# Mutating a nanobody against the protease Prp

The target is the ribosomal-processing cysteine protease Prp from Lapidilactobacillus.

Target sequence: MIQVVLHHEGDLTTPIDGYRIYGHANYAEKGQDIVCAAVSVLSVTITDELEAPIIESHSDNTLGVTQFKDCPENRVLINALEHGLRSIQRDYGGFIAVNDATGGW

Starting nanobody, numbered sequentially along the chain: QVQLVESGGGLVQPGGSLRLSCAASGSTSSVRRNGWYRQAPGKQRELVAHISSSGRTNYADSVKGRFTISRDNAKNTVYLQMNSLKPEDTAVYYCNEVSFVLGLSSYHVPGATISWGQGTQVTVSS

This is the structural model for those sequences.
Amino acid sequence: MIQVVLHHEGDLTTPIDGYRIYGHANYAEKGQDIVCAAVSVLSVTITDELEAPIIESHSDNTLGVTQFKDCPENRVLINALEHGLRSIQRDYGGFIAVNDATGGW
Amino acid sequence: QVQLVESGGGLVQPGGSLRLSCAASGSTSSVRRNGWYRQAPGKQRELVAHISSSGRTNYADSVKGRFTISRDNAKNTVYLQMNSLKPEDTAVYYCNEVSFVLGLSSYHVPGATISWGQGTQVTVSS
Repeated sequence: MIQVVLHHEGDLTTPIDGYRIYGHANYAEKGQDIVCAAVSVLSVTITDELEAPIIESHSDNTLGVTQFKDCPENRVLINALEHGLRSIQRDYGGFIAVNDATGGW
Repeated sequence: QVQLVESGGGLVQPGGSLRLSCAASGSTSSVRRNGWYRQAPGKQRELVAHISSSGRTNYADSVKGRFTISRDNAKNTVYLQMNSLKPEDTAVYYCNEVSFVLGLSSYHVPGATISWGQGTQVTVSS
């Protein structure tokens, strides 16, 4: 199952200020897993376009961003990321879990 | 395994110009993000400029209008053109590359790996 943690600056009504995405969907065989493909393209594309992100360097299947500039362009990108991930979870809920966190990771 | 080598640093007078280069070698992802950072003595490393895989650029407020980041994908080289240099631009300049691994060839969520150059000194003084 793909695990998504959307981190909020304060309570759950505040903007997302970071995220981690890790694991694997186990939806289909390697090269045929449409759930992993959807998450990969969405998350990489959004992360690549962020202004001033702090991207975590991992040797495993983890994509993490712990900070990025508070600006309108990033807010739009993060809203699109959240909307896309929650839409994938709605259709593939056995293969991806989207969770919200506050405080420490 | 991406290796980055900076060049083009040196001593320059205020108002002068320098062009830094960052040559990449080794395995290079087609989805990669490049940046220039700097660190003055006794200060934290700070972002100067970055360029996304699509070519979209962003700059720190302190360098906007004076510095330009660019990338030549055919040469695997990233540049920082620095104009109207000031003494406060004095620092060691580092380039980096964030390489994304898409999960399309595996059933994993993608990872990101970060490679750094060793740095090049820029000194702006009269």

All structures and changes in binding described here were predicted by computation, and none was measured.

1. The first mutant was R33Q/F100V. In CDR1, R33 hydrogen-bonded to the backbone of target D48 and L50 and lay against P53, while F100 in CDR3 covered target V44, T47, D48, I55 and L63. The pair was predicted to diminish binding sharply, and no reliable complex emerged. Losing a positive charge near acidic residues or shrinking a large hydrophobic anchor could each explain this. The starting design stayed.

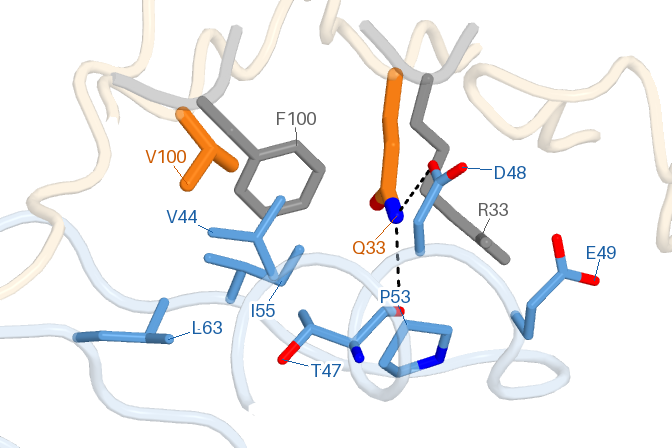
R33Q/F100V near target V44, D48, P53 and I55, with old side chains in gray, new ones in orange and target residues in blue. The close-ups each come from a single predicted structure, whose polar contacts are dashed; the text goes by what most predictions agree on, which may be fewer bonds.

2. V98D/T113V changed two CDR3 residues: V98, which rested on target I55, and T113, which only grazed target S57 and H58. Predicted binding was greatly diminished, with no dependable placement of the nanobody. A carboxylate against isoleucine seems the likelier problem, since it gives up water for a partner that cannot hydrogen-bond to it, but the mutations were not separated.

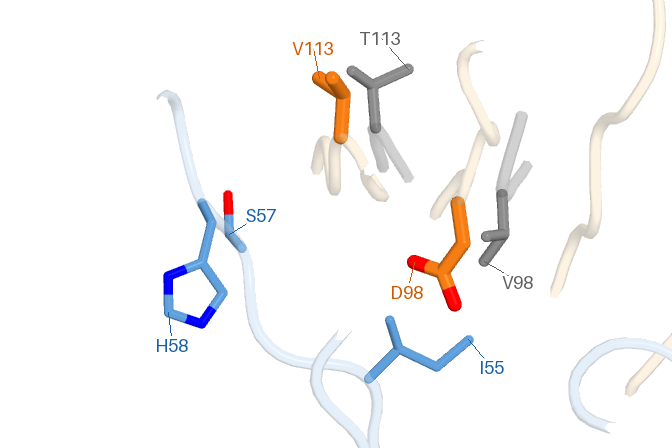
V98D/T113V with target I55, S57 and H58.

3. In S53T/F100D, the CDR2 serine had been hydrogen-bonding to target D48 through both backbone and side chain, and F100 had covered the patch around target V44 and L63. This mutant was predicted to diminish binding severely, and its position on the target was uncertain. Aspartate would bring negative charge to a largely nonpolar surface beside target D48, a plausible cause, though the threonine may have contributed.

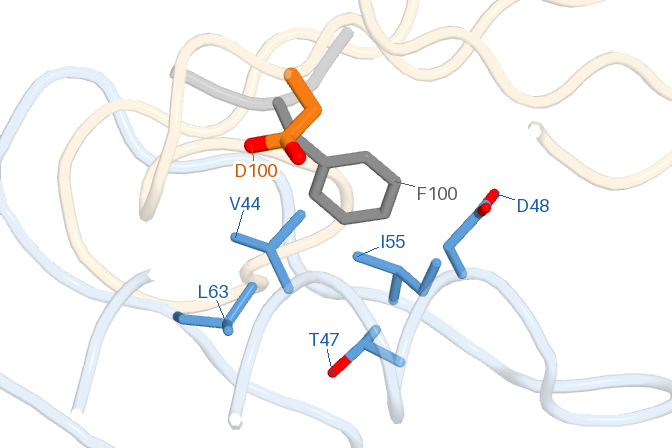
F100D, laid onto the earlier design's pose, with target V44, T47, D48, I55 and L63.

4. R33K replaced the arginine that reached the backbone of target D48 and L50 and touched P53. It was predicted to boost binding and became the best design so far. Lysine kept those interactions and also packed against target D48, although nanobody H50, R56 and N58 lost polar contacts. The slimmer cation may fit better among the carbonyls at the end of the target's helix.

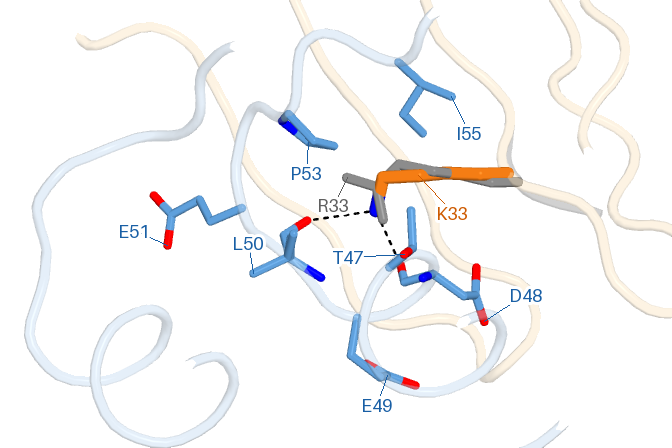
R33K beside target D48, L50 and P53.

5. T113E altered a CDR3 threonine that had no lasting contact with the target. Predicted binding was essentially unchanged, so the mutation was not kept. The glutamate found no steady partner either, and probably stayed out in the solvent, where a charge costs little.

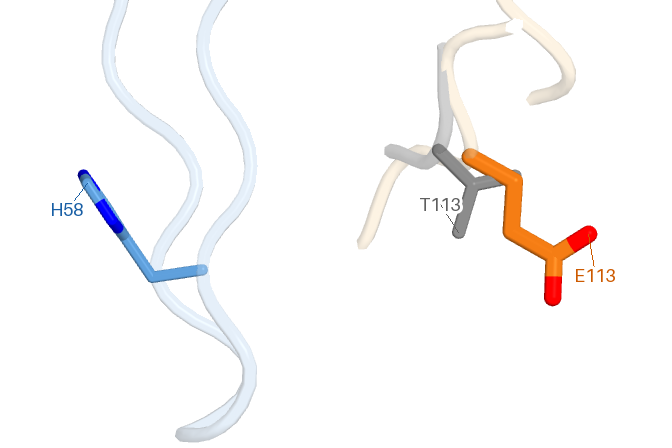
T113E near target H58.

6. V98L/Y107W enlarged two CDR3 side chains, the valine on target I55 and a tyrosine that brushed target K30 and C36. Together they were predicted to diminish binding substantially. L98 still met target I55, and W107 settled against target H24 and N26. Those contacts do not explain the loss, though extra bulk at either position may have strained the loop.

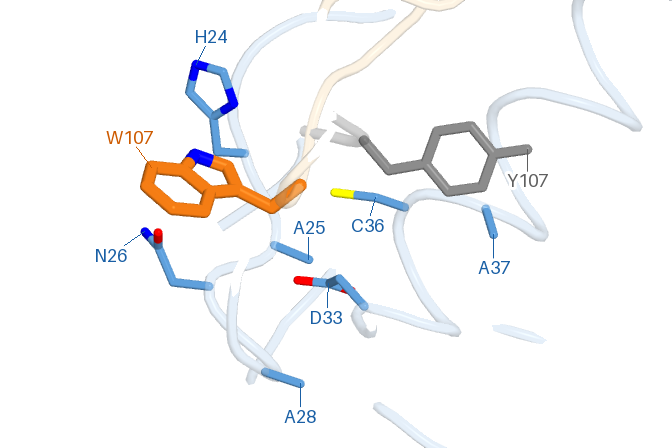
Y107W among target H24, N26 and C36.

7. The next mutant, S53T/N58E, changed the CDR2 serine bonded to target D48 and the asparagine lying against target E51. It was predicted to diminish binding. T53 preserved the serine's hydrogen bonds, and E58 gained one to the backbone of target A52, but its charge sat close to target E51. Repulsion between the glutamates is a reasonable suspect, although the larger residue at 53 may share the blame.

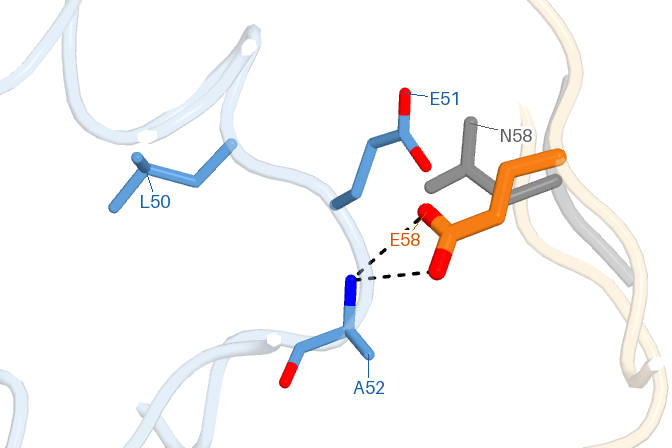
N58E beside target L50, E51 and A52.

8. S53K put a long, positive side chain in place of the serine that hydrogen-bonded to target D48. Despite the complementary charges, the prediction was for greatly diminished binding. Lysine formed no salt bridge and kept only the backbone hydrogen bond, while nanobody H50 came off target P53. This spot probably lies too close to the helix to accommodate a long side chain.

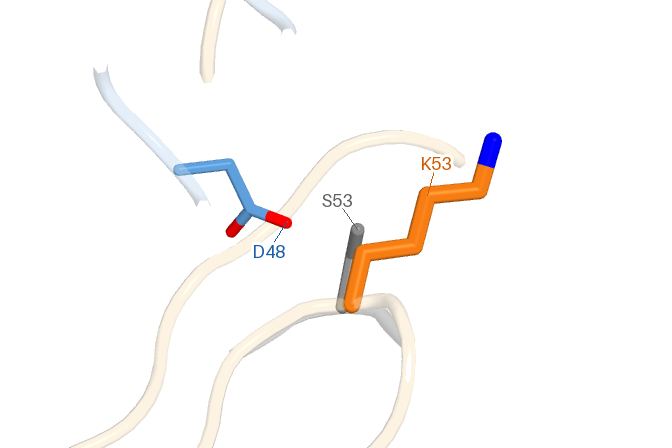
S53K next to target D48.

9. V109T added a hydroxyl to the CDR3 residue resting on target Y22 and G23. It made no appreciable difference to predicted binding and was set aside. Threonine packed against target I2, I21 and Y22 and hydrogen-bonded to the backbone of G23 and N61. The new bonds may only have repaid the cost of taking a polar group out of water.

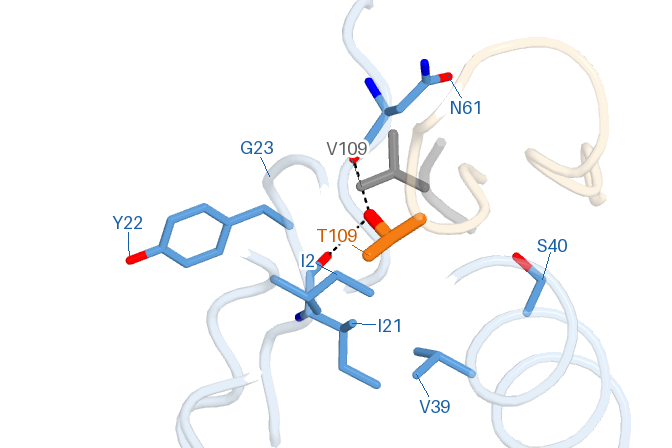
V109T among target I2, I21, Y22, G23 and N61.

10. H50Y/N58D returned to CDR2, where H50 lay against target A52 and P53, and N58 against target E51. Binding was predicted to diminish steeply. Tyrosine touched target E51 instead of the alanine and proline, and D58 stopped packing while leaving its charge near that same glutamate. Both mutants with an acid at 58 had now fared poorly, consistent with repulsion, but neither tested it alone.

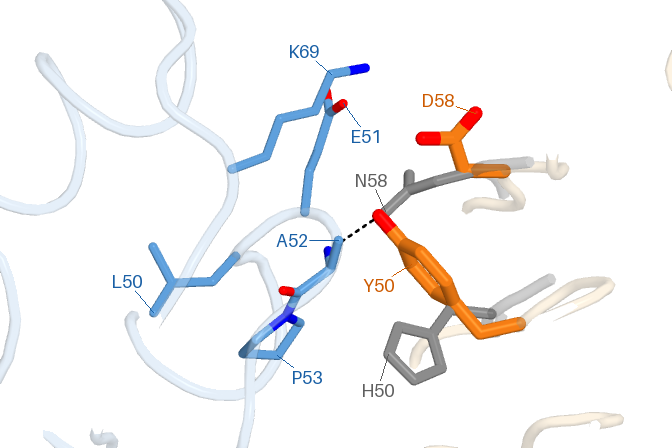
H50Y/N58D with target E51, A52 and P53.

11. S53G/I114N removed the serine side chain that bonded to target D48 and swapped the CDR3 isoleucine resting on target S57 for an amide. The combination was predicted to boost binding, and both mutations joined R33K in the best design so far. G53 kept the backbone bond to target D48, so the hydroxyl was evidently dispensable. N114 hydrogen-bonded to the backbone of target I55 and, through its own backbone, to S57. Relief of crowding at 53, a better polar match at 114, or both could account for the gain.

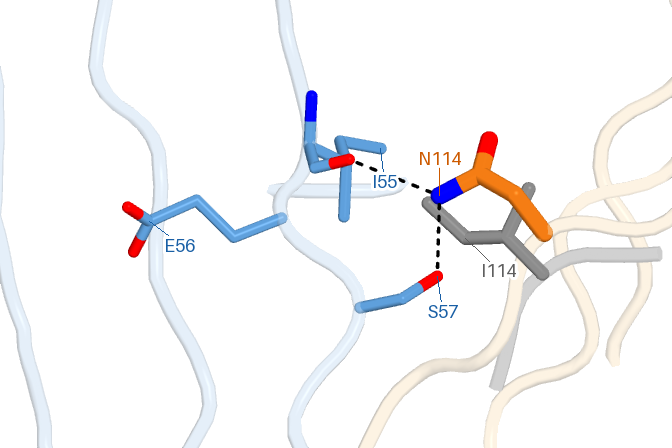
I114N along target I55, E56 and S57.

12. G53Y/F100Y replaced the glycine whose backbone bonded to target D48 and the phenylalanine spanning target V44, T47, D48, I55 and L63. Predicted binding was diminished. Y53 packed against target D48, and Y100 hydrogen-bonded to it but lost touch with T47, I55 and L63. Nanobody H50 also gave up its packing against target A52 and P53. The new contacts apparently did not make up for the lost nonpolar ones.

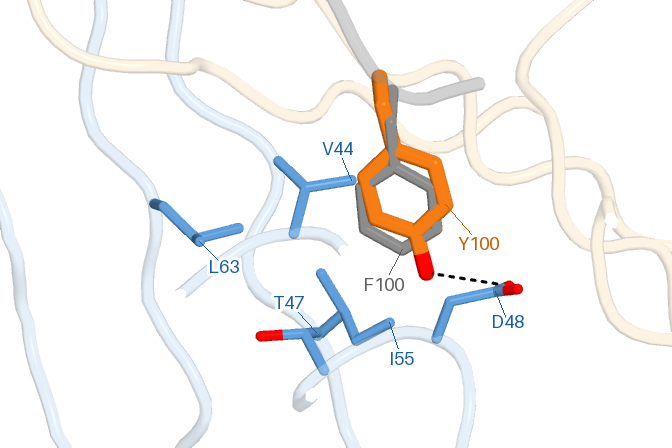
F100Y with target V44, T47, D48, I55 and L63.

13. R32K/G111L involved two peripheral residues, a CDR1 arginine just reaching target D48 and a CDR3 glycine skimming target T62. The mutant left predicted binding about where it was and was not carried forward. K32 stayed marginal, while L111 packed against target N61 and its neighbor, nanobody P110, lost contact with target L63. Small gains and losses may have canceled.

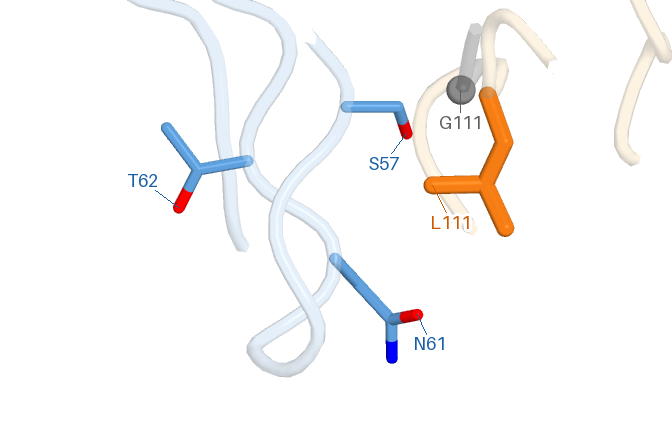
G111L near target S57, N61 and T62.

14. Y107S/P110F changed a CDR3 tyrosine whose backbone bonded to target H24, and a proline that lay on target S40, V44 and L63 and paired with the L63 backbone. These mutations were predicted to boost binding, giving a new best design so far. S107 touched target K30. F110 nestled among target I2, I21, Y22, V39, S40, N61 and L63, with a backbone bond to T62. It took over the I2, I21 and Y22 contacts from nanobody V109, whose backbone now bonded to target S40. The ring probably filled this pocket between helix and strands more fully, although the serine may also have helped the loop rearrange.

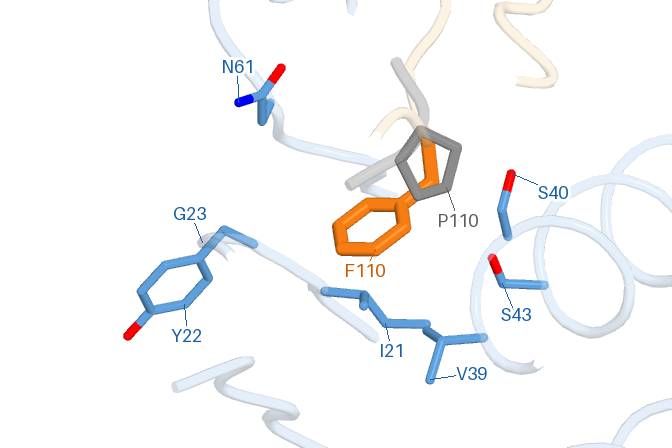
P110F among target I21, Y22, V39, S40 and N61.

15. G103D/A112M altered two small CDR3 residues that bound through their backbones, G103 to target S40 and A112 to target H58. A large drop in binding was predicted. D103 made no stable contact, and M112 traded its backbone bond for packing on target I55, E56, S57 and L63. Nanobody F100 also lost target D48, and F110 lost target I2. The larger side chains seem to have displaced a closely fitted loop.

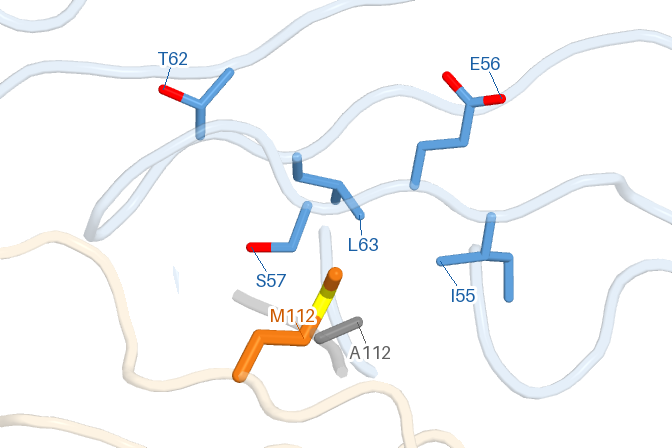
A112M against target I55, E56, S57 and L63.

16. In S107V/G111D, the serine had been touching target K30, and the glycine had lightly contacted target T62 and L63. The pair was predicted to diminish binding markedly. V107 only brushed target H24, and D111 had no steady partner. Nanobody F110 lost target I2, Y22 and V39 as V109 moved back toward the pocket, suggesting that one or both mutations had unseated the ring.

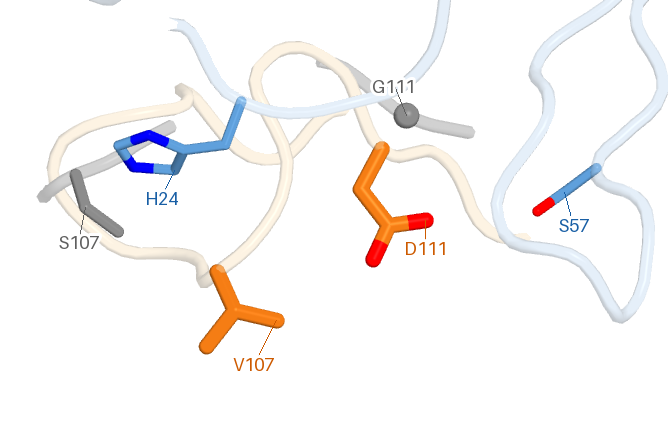
S107V/G111D, with the old binder laid onto the new pose, near target H24 and S57.

17. V31L/F110I replaced a CDR1 valine packed on target D48 and the phenylalanine in the pocket by target I21. Predicted binding was strongly diminished. L31 lost steady contact, and I110 reached target I21, S40, V44 and L63 but not I2, Y22, V39 or N61. Backbone bonds from nanobody G103, V109 and A112 disappeared too. Isoleucine probably could not stand in for the flat ring, though V31L may have added to the loss.

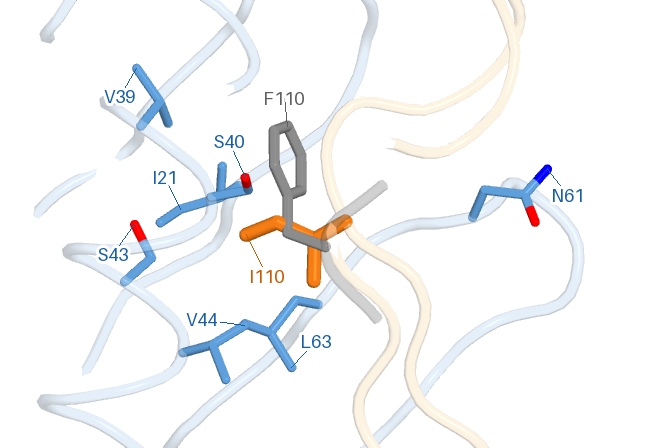
F110I with target I21, V39, S40, V44 and L63.

18. G111S was a single mutation at the glycine skimming target T62 and L63. Small as it was, it was predicted to diminish binding greatly. Serine barely reached target N61, and nanobody F110 again lost target I2, Y22 and V39, much as in the mutant carrying G111D. Leucine had been tolerated at 111 while 110 was still proline, so the need for glycine probably arose with F110, which may require a backbone shape that other residues adopt less easily.

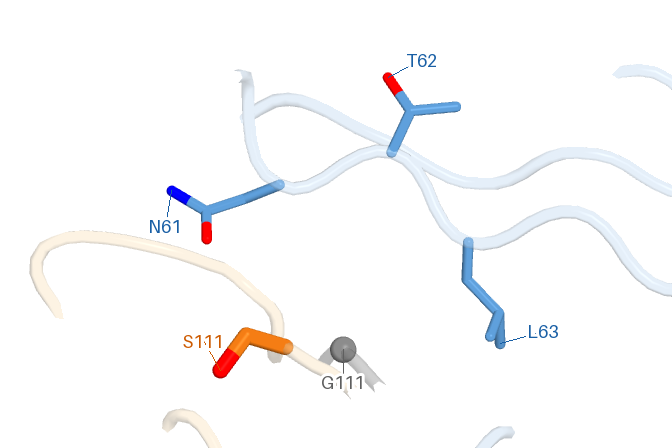
G111S near target N61, T62 and L63.

19. G53D/G111S changed both the glycine bonded to target D48 and the one beside target T62 and L63. This mutant was predicted to diminish binding. D53 kept the backbone bond and S111 grazed target N61, while nanobody S52, A112 and N114 lost hydrogen bonds to target E49, H58 and S57, respectively. The decline was smaller than with G111S alone, so it cannot be pinned on the aspartate, and the contacts do not explain the difference.

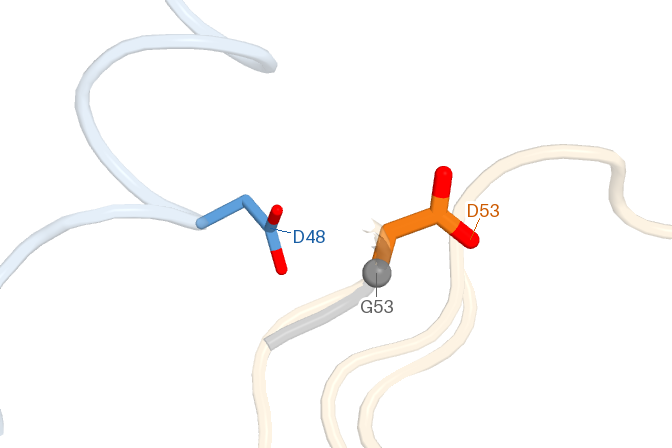
G53D next to target D48.

The best design overall was mutant 14, carrying R33K/S53G/Y107S/P110F/I114N. It was predicted to bind far better than the starting nanobody, with a confidently modelled interface.

Final sequence: QVQLVESGGGLVQPGGSLRLSCAASGSTSSVRKNGWYRQAPGKQRELVAHISGSGRTNYADSVKGRFTISRDNAKNTVYLQMNSLKPEDTAVYYCNEVSFVLGLSSSHVFGATNSWGQGTQVTVSS

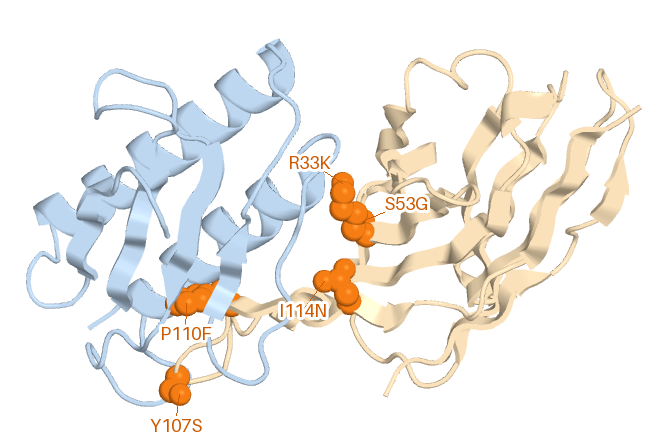
The final complex, with the target in pale blue, the nanobody in pale orange and the side chains that differ from the start as orange spheres.

For this target, the predictions favor a CDR3 anchored by two phenylalanines: F100 across target V44, T47, I55 and L63, and F110 in the pocket lined by target I2, I21, Y22 and V39. Nanobody V98, L102 and L104 extend the nonpolar contact. Small residues at 103, 107 and 112 appear to suit the loop's fit, and glycine at 111 matters once F110 is present. Asparagine at 114 offers hydrogen bonds to target I55 and S57.

Around the acidic stretch of target D48, E49 and E51, the predictions favor lysine at nanobody position 33, the only gain traced to a single mutation. They also favor very little side chain at 53, histidine at 50 against target A52 and P53, and a neutral residue at 58, with nanobody S52, S54 and R56 engaging target E49. They argue against acids facing target E51 or the nonpolar patch, against replacing either phenylalanine, and against adding bulk where the nanobody's backbone already lies close to the target.